# Fitting a helical minibinder to shikimate kinase

The chemical problem at this site was to cover greasy side chains without stranding the polar groups among them. The target, a shikimate kinase sequence from a marine sediment metagenome, offered aromatic rings on its helices, along with carboxylates and loop backbone that would need new partners if a binder displaced their water.

Target sequence: MVISAFCGTGKSYLCEQSFDLKYIEFECWKYDQSEFPSNYVTDVLSRIGEVDIIFVSTNPMSLNLLIKSGVKVILIYPELQLKDEYLSRYINRCSSYDFIKTLSTYWEIWIRESMANKSCQHVVLTQGQYISDVLSQFIKESK

Starting binder, 78 residues: MSERERFLEELRRRYLEFLESRERRRRAGFELNDPEDFLWAEAMALGLAGAFGFPSSELYDEMRKIMSEVYKEVRRRR

In silico complex, binder last:
């Protein structure tokens, strides 16, 4: 299962609570930006099938190349109106001022980018929801 | 010059400035925060496309080509 999850949806909590699930997370900033996104996508493809969940970036350029490479990705992101709830999540986990400022400044652009994607299954989180609240649906479907 | 060409030219300028600013911070002894820096750069690029009136999805390949070229240029100057 390959999941692209928006910041603050609860990836870390899910992984801490799921003792039987194996996962890998691929972060864009760790890759040589002169060869990005192809180097990122190549690495993701090499690890498909090795774990239960692969977390990929929300970066649209790497996501687009993954989709073109035949990867089925599930997009998990919040409803557009949940900005204040998510900013509170970031503050409560002690995110930096610059991170919070970036997410606040570009919130609508980010969410609308996900909403406009026509190539992936969408899971839109409502008020108070985390990935863990919806994961059982996708575990059943992946089997 | 077309609006598309103006957008791509402005993206090149802004990404170059971003990378040069990172180099100045590194030389001044600041610890760089790559997760936040590159998240910001991505958001800047998408926001810029929107400001010029483009759906960013139409230009992903061209945007990455420019950003990769600029990254190589700054790295070469190190």
């Amino acid at each position: 299962m390959v999941i692209s999850a928006f910041c603050g949806t609860g990836k870390s909590y899910l992984c801490e609570q799921s003792f039987d699930l194996k996962y890998i997370e691929f972060e864009c900033w760790k890759y040589d930006q002169s060869e990005f996104p192809s180097n990122y996508v190549t690495d993701v493809l090499s690890r498909i099938g090795e774990v239960d969940i692969i977390f990929v970036s929300t970066n649209p350029m790497s996501l687009n190349l993954l989709i073109k490479s035949g990867v089925k990705v599930i997009l998990i992101y919040p409803e557009l109106q949940l900005k204040d709830e998510y900013l509170s999540r970031y503050i409560n986990r002690c995110s930096s001022y610059d991170f919070i400022k970036t997410l606040s400044t570009y919130w609508e652009i980010w969410i609308r980018e996900s909403m406009a994607n026509k190539s992936c299954q969408h899971v839109v989180l409502t008020q108070g929801q985390y990935i863990s609240d919806v994961l059982s649906q996708f575990i059943k479907e992946s089997k | 010059m077309s609006e598309r060409e103006r957008f791509l030219e402005e993206l090149r300028r802004r990404y170059l400035e971003f990378l040069e600013s990172r180099e100045r911070r590194r030389r001044a002894g600041f610890e760089l925060n790559d997760p936040e820096d590159f998240l910001w750069a991505e958001a800047m690029a998408l926001g810029l496309a929107g400001a010029f009136g483009f759906p960013s999805s139409e230009l992903y390949d061209e945007m990455r080509k420019i950003m990769s070229e600029v990254y190589k240029e700054v790295r070469r100057r190190r």

Nothing here was measured: all structures and binding effects were computed. A script chose the replacements, and each mutant was built from and compared with the reference, meaning the best design up to that point.

## The aromatic face and its borders

Y15G, Y60F and R64G together were a probable large impairment. Binder Phe60 still lay against target Pro60, Met61 and Asn64 but lacked tyrosine's hydrogen bond to Glu113. Binder Gly64 gave up arginine's bonds to the backbone of target Gln33 and Phe36. Binder Tyr15 had hardly reached the target, though glycine there may have loosened the first helix.

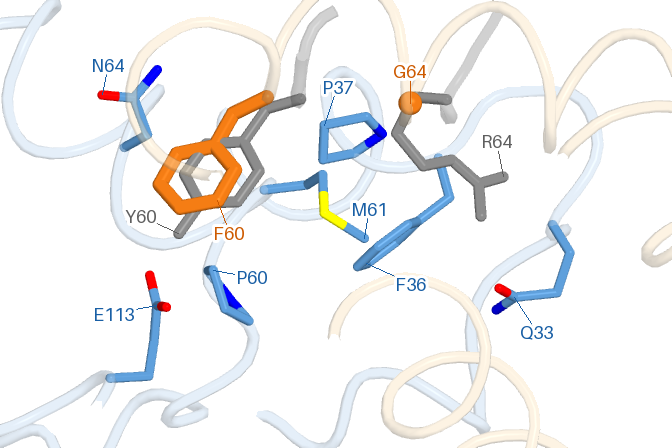
Y60F and R64G near target Phe36, Pro60, Met61 and Glu113, with old side chains gray, new ones orange and target residues blue. Each close-up shows one of several predicted models, with close polar atoms joined by dashes; the discussion ignores those that don't recur across predictions.

With P35D and W40Y in place, predicted binding was far weaker than for the reference. In the binder's second helix, Pro35 had rested on target Trp29 and Trp40 on target Thr102. The mutant could not be placed reliably, so a penalty for putting a carboxylate beside a ring remained conjecture.

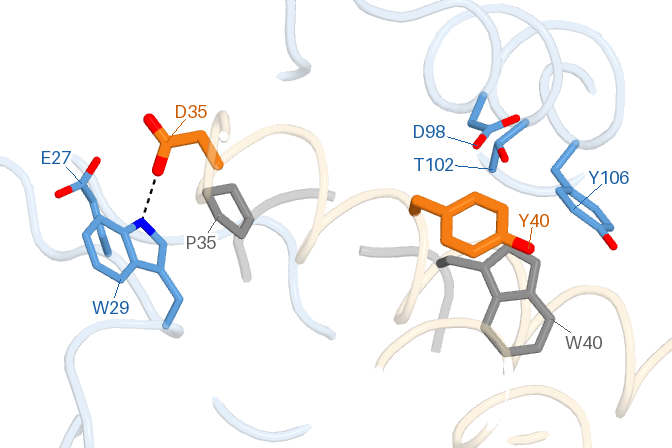
P35D and W40Y with target Trp29, Thr102 and Tyr106.

What E36D, F38I and E42M did to computed binding was reduce it sharply. Binder Asp36 and Ile38 kept their predecessors' main partners. Binder Met42 reached target Met61 but could not retain glutamate's hydrogen bond to Asn59, and binder Arg64 lost its backbone bonds. Extra greasy contact apparently did not repay the polar losses.

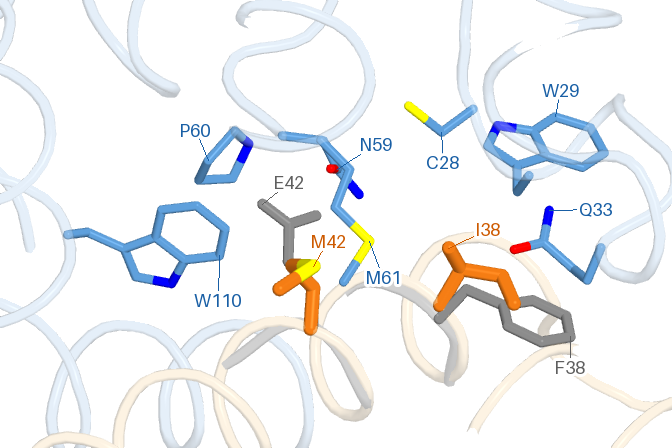
E42M and F38I among target Trp29, Gln33, Asn59 and Trp110.

Following L39F and E42D, the binder was predicted to hold the target more tightly. Binder Phe39 kept leucine's contacts with target Phe99, Thr102 and Trp110 and added Leu103, plausibly filling that hydrophobic patch better. The shorter binder Asp42 left target Pro60 but preserved the bond to Asn59. Both replacements entered the reference, their separate contributions unknown.

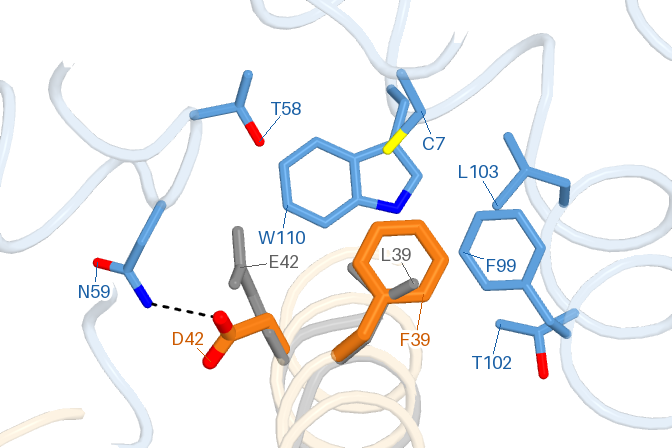
L39F and E42D with target Asn59, Phe99, Leu103 and Trp110.

Introduced into this reference, D42E, S56V and S68L were a major predicted setback. No trustworthy complex emerged. Glutamate had served at binder position 42 before, so suspicion fell on the third helix, where the binder lost the hydroxyls that had bonded Ser56 to target Glu113 and Ser68 to the backbone of target Gln33.

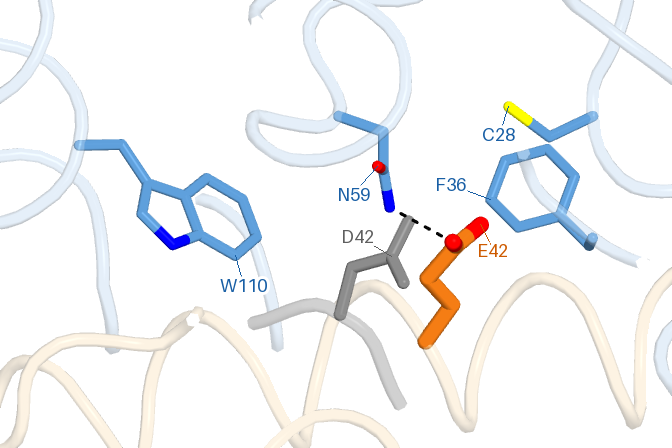
D42E beside target Asn59 and Trp110.

When E36I, A43H and K72N were applied, modelled binding went far down. Binder Glu36 had hydrogen-bonded to target Ser96, which isoleucine's side chain cannot do, and binder Lys72 had touched target Ser34. Binder Ala43 had sat against target Tyr106 and Trp110, where histidine might not fit. With the mutant's position uncertain, these were only inferences.

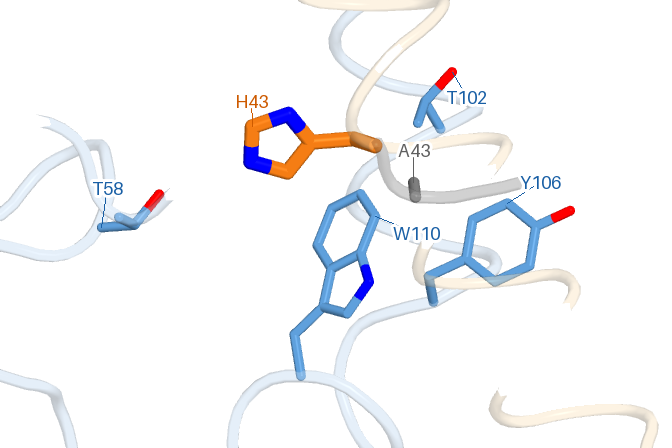
A43H next to target Tyr106 and Trp110.

## The Trp29 edge and the neighbouring loop

D34L with D61E was a probable severe impairment. Binder Leu34 touched target Trp29 just as aspartate had, while binder Glu61 lost only a faint contact with target Lys68. The contacts did not explain so large an effect. Aspartate often stabilizes the start of a helix, and Asp34 may have done that for the binder.

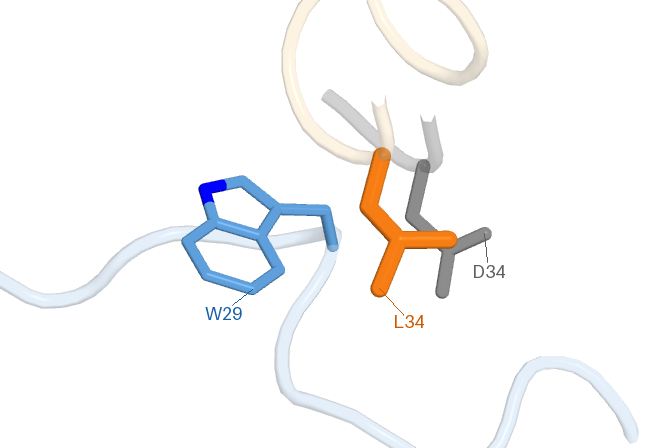
D34L against target Trp29.

With F54V, S68R and R75K in place, predicted binding was stronger than for the reference. Binder Arg68 traded serine's bond to the backbone of target Gln33 for one to that of Phe36 and also lay along Glu35, a sensible setting for a long cation. Binder Lys75 only grazed target Asp32, where arginine had formed a salt bridge, and binder position 54 stayed clear of the target. Arg68 offered the likeliest explanation, but all three were carried forward together.

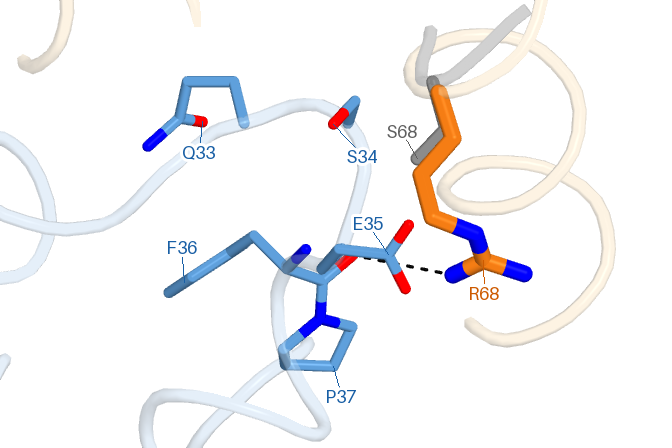
S68R along target Gln33, Ser34, Glu35 and Phe36.

## Across the helical face

The effect of G47A, Y60N and D61L on computed binding was a steep reduction. The mutant had no dependable placement. It lacked the ring of binder Tyr60, which had covered target Pro60 and Met61, and the salt bridge that binder Asp61 now made with target Lys68. A methyl at binder position 47 might also have crowded target Tyr106 and Ile109.

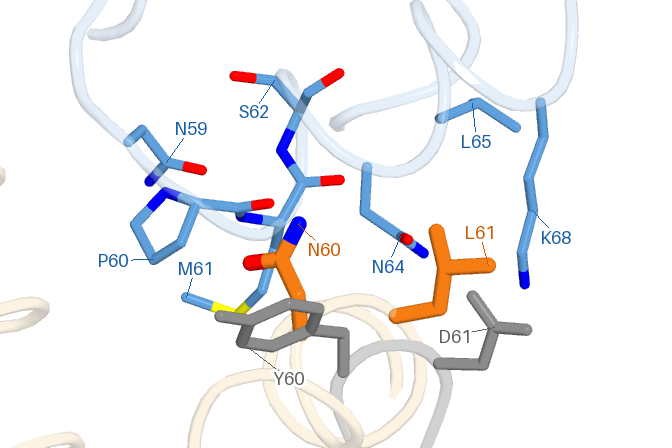
Y60N and D61L, laid onto the earlier design's pose, near target Pro60, Met61 and Lys68.

After D34L and E36N, the binder was expected to bind far less tightly. Binder Asp34 had met target Trp29, and binder Glu36 had met Ser96 and Phe99, but the new contacts could not be established. Leu34 had now appeared in two poor mutants, each time with another change.

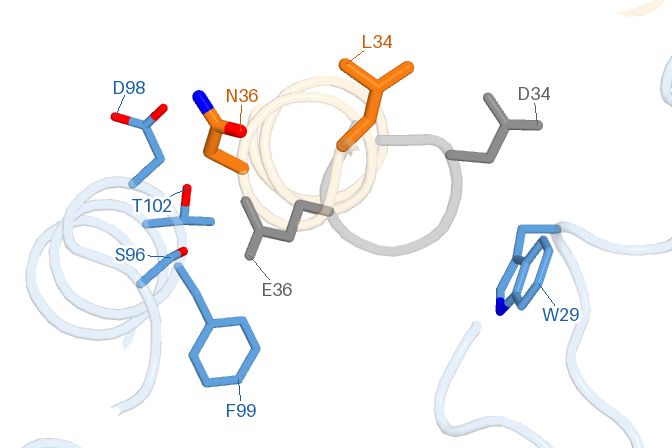
E36N and D34L, laid onto the earlier design's pose, with target Trp29, Ser96 and Phe99.

P35K with E36N was a neutral change for predicted binding, and was not kept. Binder Lys35 maintained contact with target Trp29. Binder Asn36 still bonded to target Ser96, losing contact with Phe99 but also shedding a like charge near Asp98. That tolerance pointed toward Leu34 as the trouble in the previous mutant.

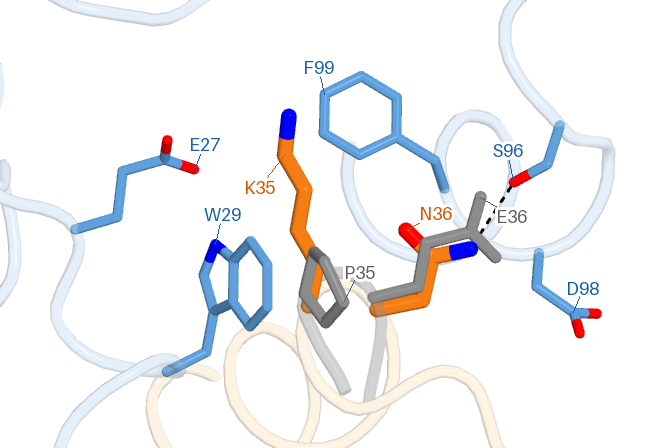
E36N and P35K with target Trp29, Ser96, Asp98 and Phe99.

Once A43Y and R68L were applied, modelled binding fell a long way. No convincing arrangement was found. Tyrosine, like histidine earlier, put a ring where binder Ala43 had met target Tyr106 and Trp110, suggesting a shortage of room. Leucine also removed binder Arg68's bond to the target loop.

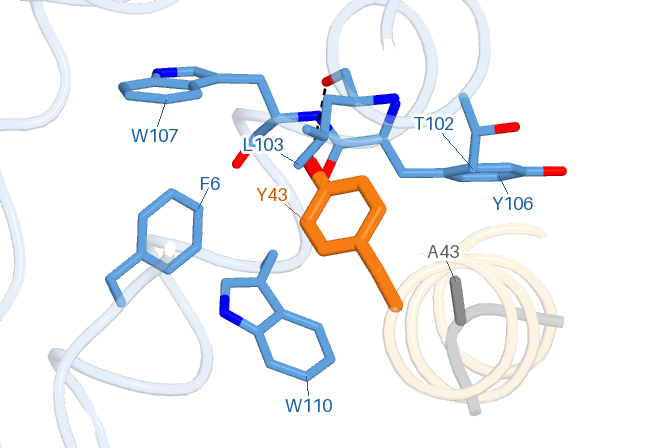
A43Y among target Leu103, Tyr106 and Trp110.

G47A, M63Y and Y71A amounted to a probable heavy impairment. Binder Met63 had touched target Met61, and binder Tyr71 had covered target Gln33 and Ser34. Added bulk at binder position 47 or 63 might have held the surfaces apart, but the modelled complex was too uncertain to tell.

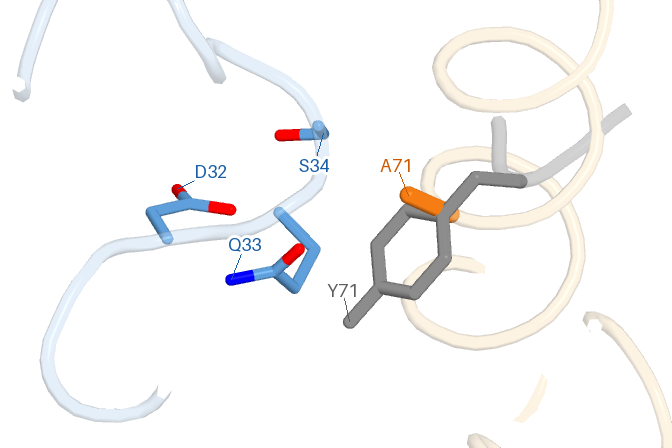
Y71A beside target Asp32, Gln33 and Ser34.

With D42M, Y60V and K72T in place, predicted binding was much weaker than for the reference. Again the placement was unreliable. Methionine and valine could not reproduce the hydrogen bonds from binder Asp42 to target Asn59 and from binder Tyr60 to target Glu113, and threonine shortened the side chain that had reached target Ser34.

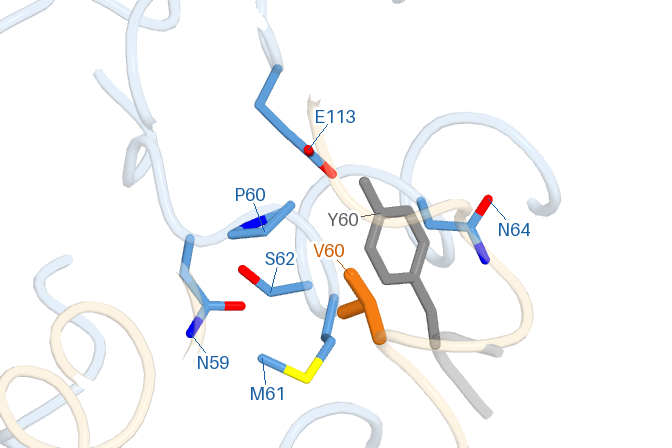
Y60V, laid onto the earlier design's pose, near target Pro60, Met61, Asn64 and Glu113.

## Between the loop and the helices

What P35I and R64L did to computed binding was cut it drastically. Binder Ile35 still touched target Trp29. Binder Leu64 retained contact with target Phe36, Pro37 and Met61 but lost arginine's backbone hydrogen bonds. It may have shielded polar backbone from water while offering it no partner.

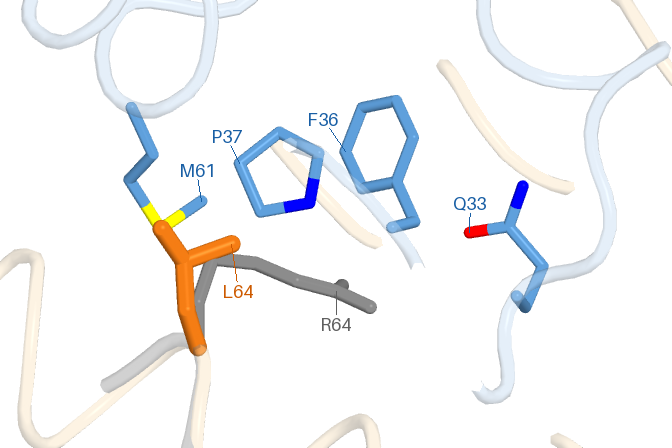
R64L with target Gln33, Phe36, Pro37 and Met61.

Following Y71A and K72R, the binder was predicted to bind less tightly. Binder Ala71 still touched target Gln33 and Ser34, while binder Arg72 gained a bond to the Ser34 backbone and a salt bridge to Glu35. However, binder Arg64 lost its own backbone bonds, so new links to this loop may have come at the expense of existing ones.

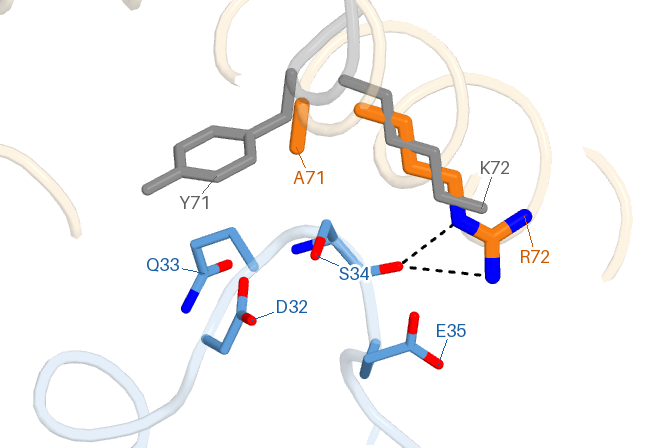
Y71A and K72R along target Gln33, Ser34 and Glu35.

W40L, L46F and R64N were a serious predicted setback. Binder Leu40 stayed on target Thr102 and added Asp98, but binder Phe46 lost target Ile109, and binder Asn64 no longer bonded to the loop backbone. The link from binder Ser56 to target Glu113 also disappeared, perhaps because the larger ring at position 46 disturbed the fit.

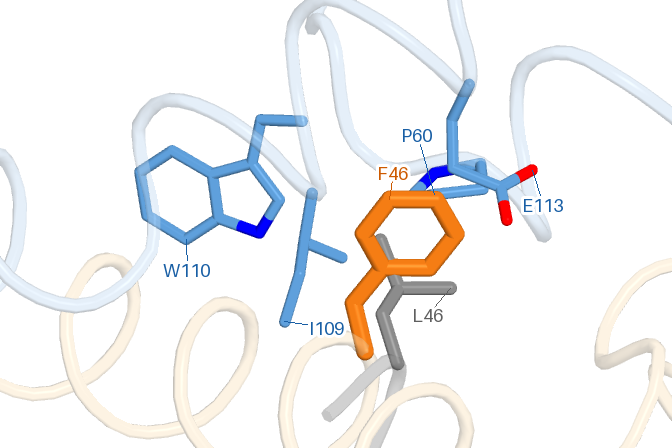
L46F among target Pro60, Ile109, Trp110 and Glu113.

When P35K, A43G and R64A were applied, modelled binding went up, and this mutant became the reference. Binder Lys35 reached target Phe99 as well as Trp29, while binder Gly43 only brushed Tyr106 and Trp110. Binder Ala64 kept just target Met61, so arginine's backbone bonds were evidently dispensable here. Binder Phe38 gained target Cys28, Phe36 and Asn59, suggesting that smaller side chains let it settle in. Yet the same gains had accompanied Gly64 in the first mutant, so they could not be the whole explanation.

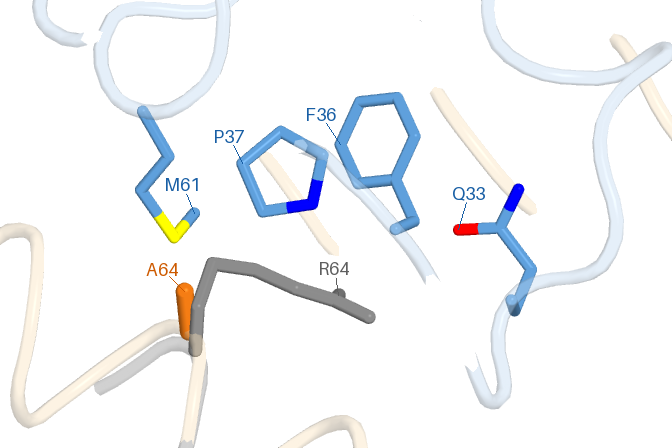
R64A with target Gln33, Phe36, Pro37 and Met61.

E36N, A41G and Y71A were a probable wash, leaving the reference unchanged. Binder Asn36 exchanged glutamate's hydrogen bond to target Ser96 for one to Thr102. Binder position 41 made no lasting contact either way, and binder Ala71 still touched target Gln33 and Ser34, suggesting that the tyrosine ring was not essential.

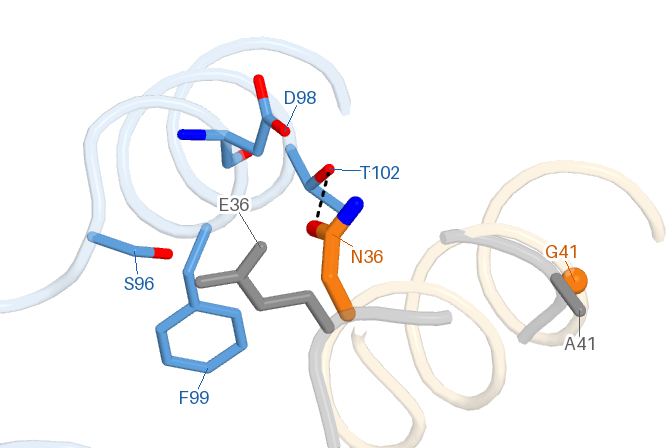
E36N and A41G with target Ser96, Asp98, Phe99 and Thr102.

## The whole interface

The best design carried L39F, E42D, F54V, S68R, R75K, P35K, A43G and R64A. Its predicted binding was far better than at the start, and its interface was modelled with confidence.

Final binder: MSERERFLEELRRRYLEFLESRERRRRAGFELNDKEDFFWADGMALGLAGAFGVPSSELYDEMAKIMREVYKEVKRRR

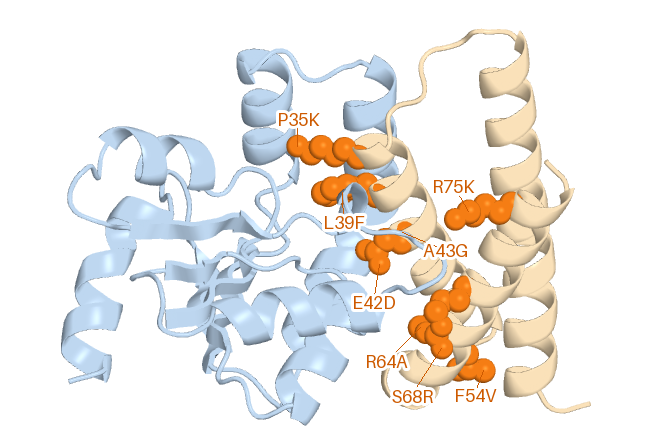
The final complex, with the target pale blue, the binder pale orange and side chains that differ from the start as orange spheres.

Because replacements always came in groups, the lessons for single positions were inferences. The predictions favored aromatic side chains at binder positions 38 and 39, the first against target Cys28, Trp29 and Phe36, the second against Phe99, Leu103 and Trp110. Beside them they favored a short carboxylate at binder position 42, bonded to target Asn59 and Trp110. Binder Trp40 and Leu46 extended the nonpolar cover, while Ser56 and Tyr60 supplied hydroxyls to target Glu113. Every mutant that replaced Tyr60 fared badly.

Around that centre, the predictions favored complementary charge and reach: binder Arg68 along the target loop, Lys75 paired with target Asp32 in the final model, and Asp61 with target Lys68. Binder position 35 accepted lysine, 36 asparagine and 71 alanine.

Elsewhere they favored leaving room, with glycine at binder positions 43 and 47 and alanine at 64. The choices to avoid, on this evidence, were rings at binder position 43, medium-sized leucine or asparagine at 64, leucine at 34, and greasy side chains in place of the polar ones at 42 and 68.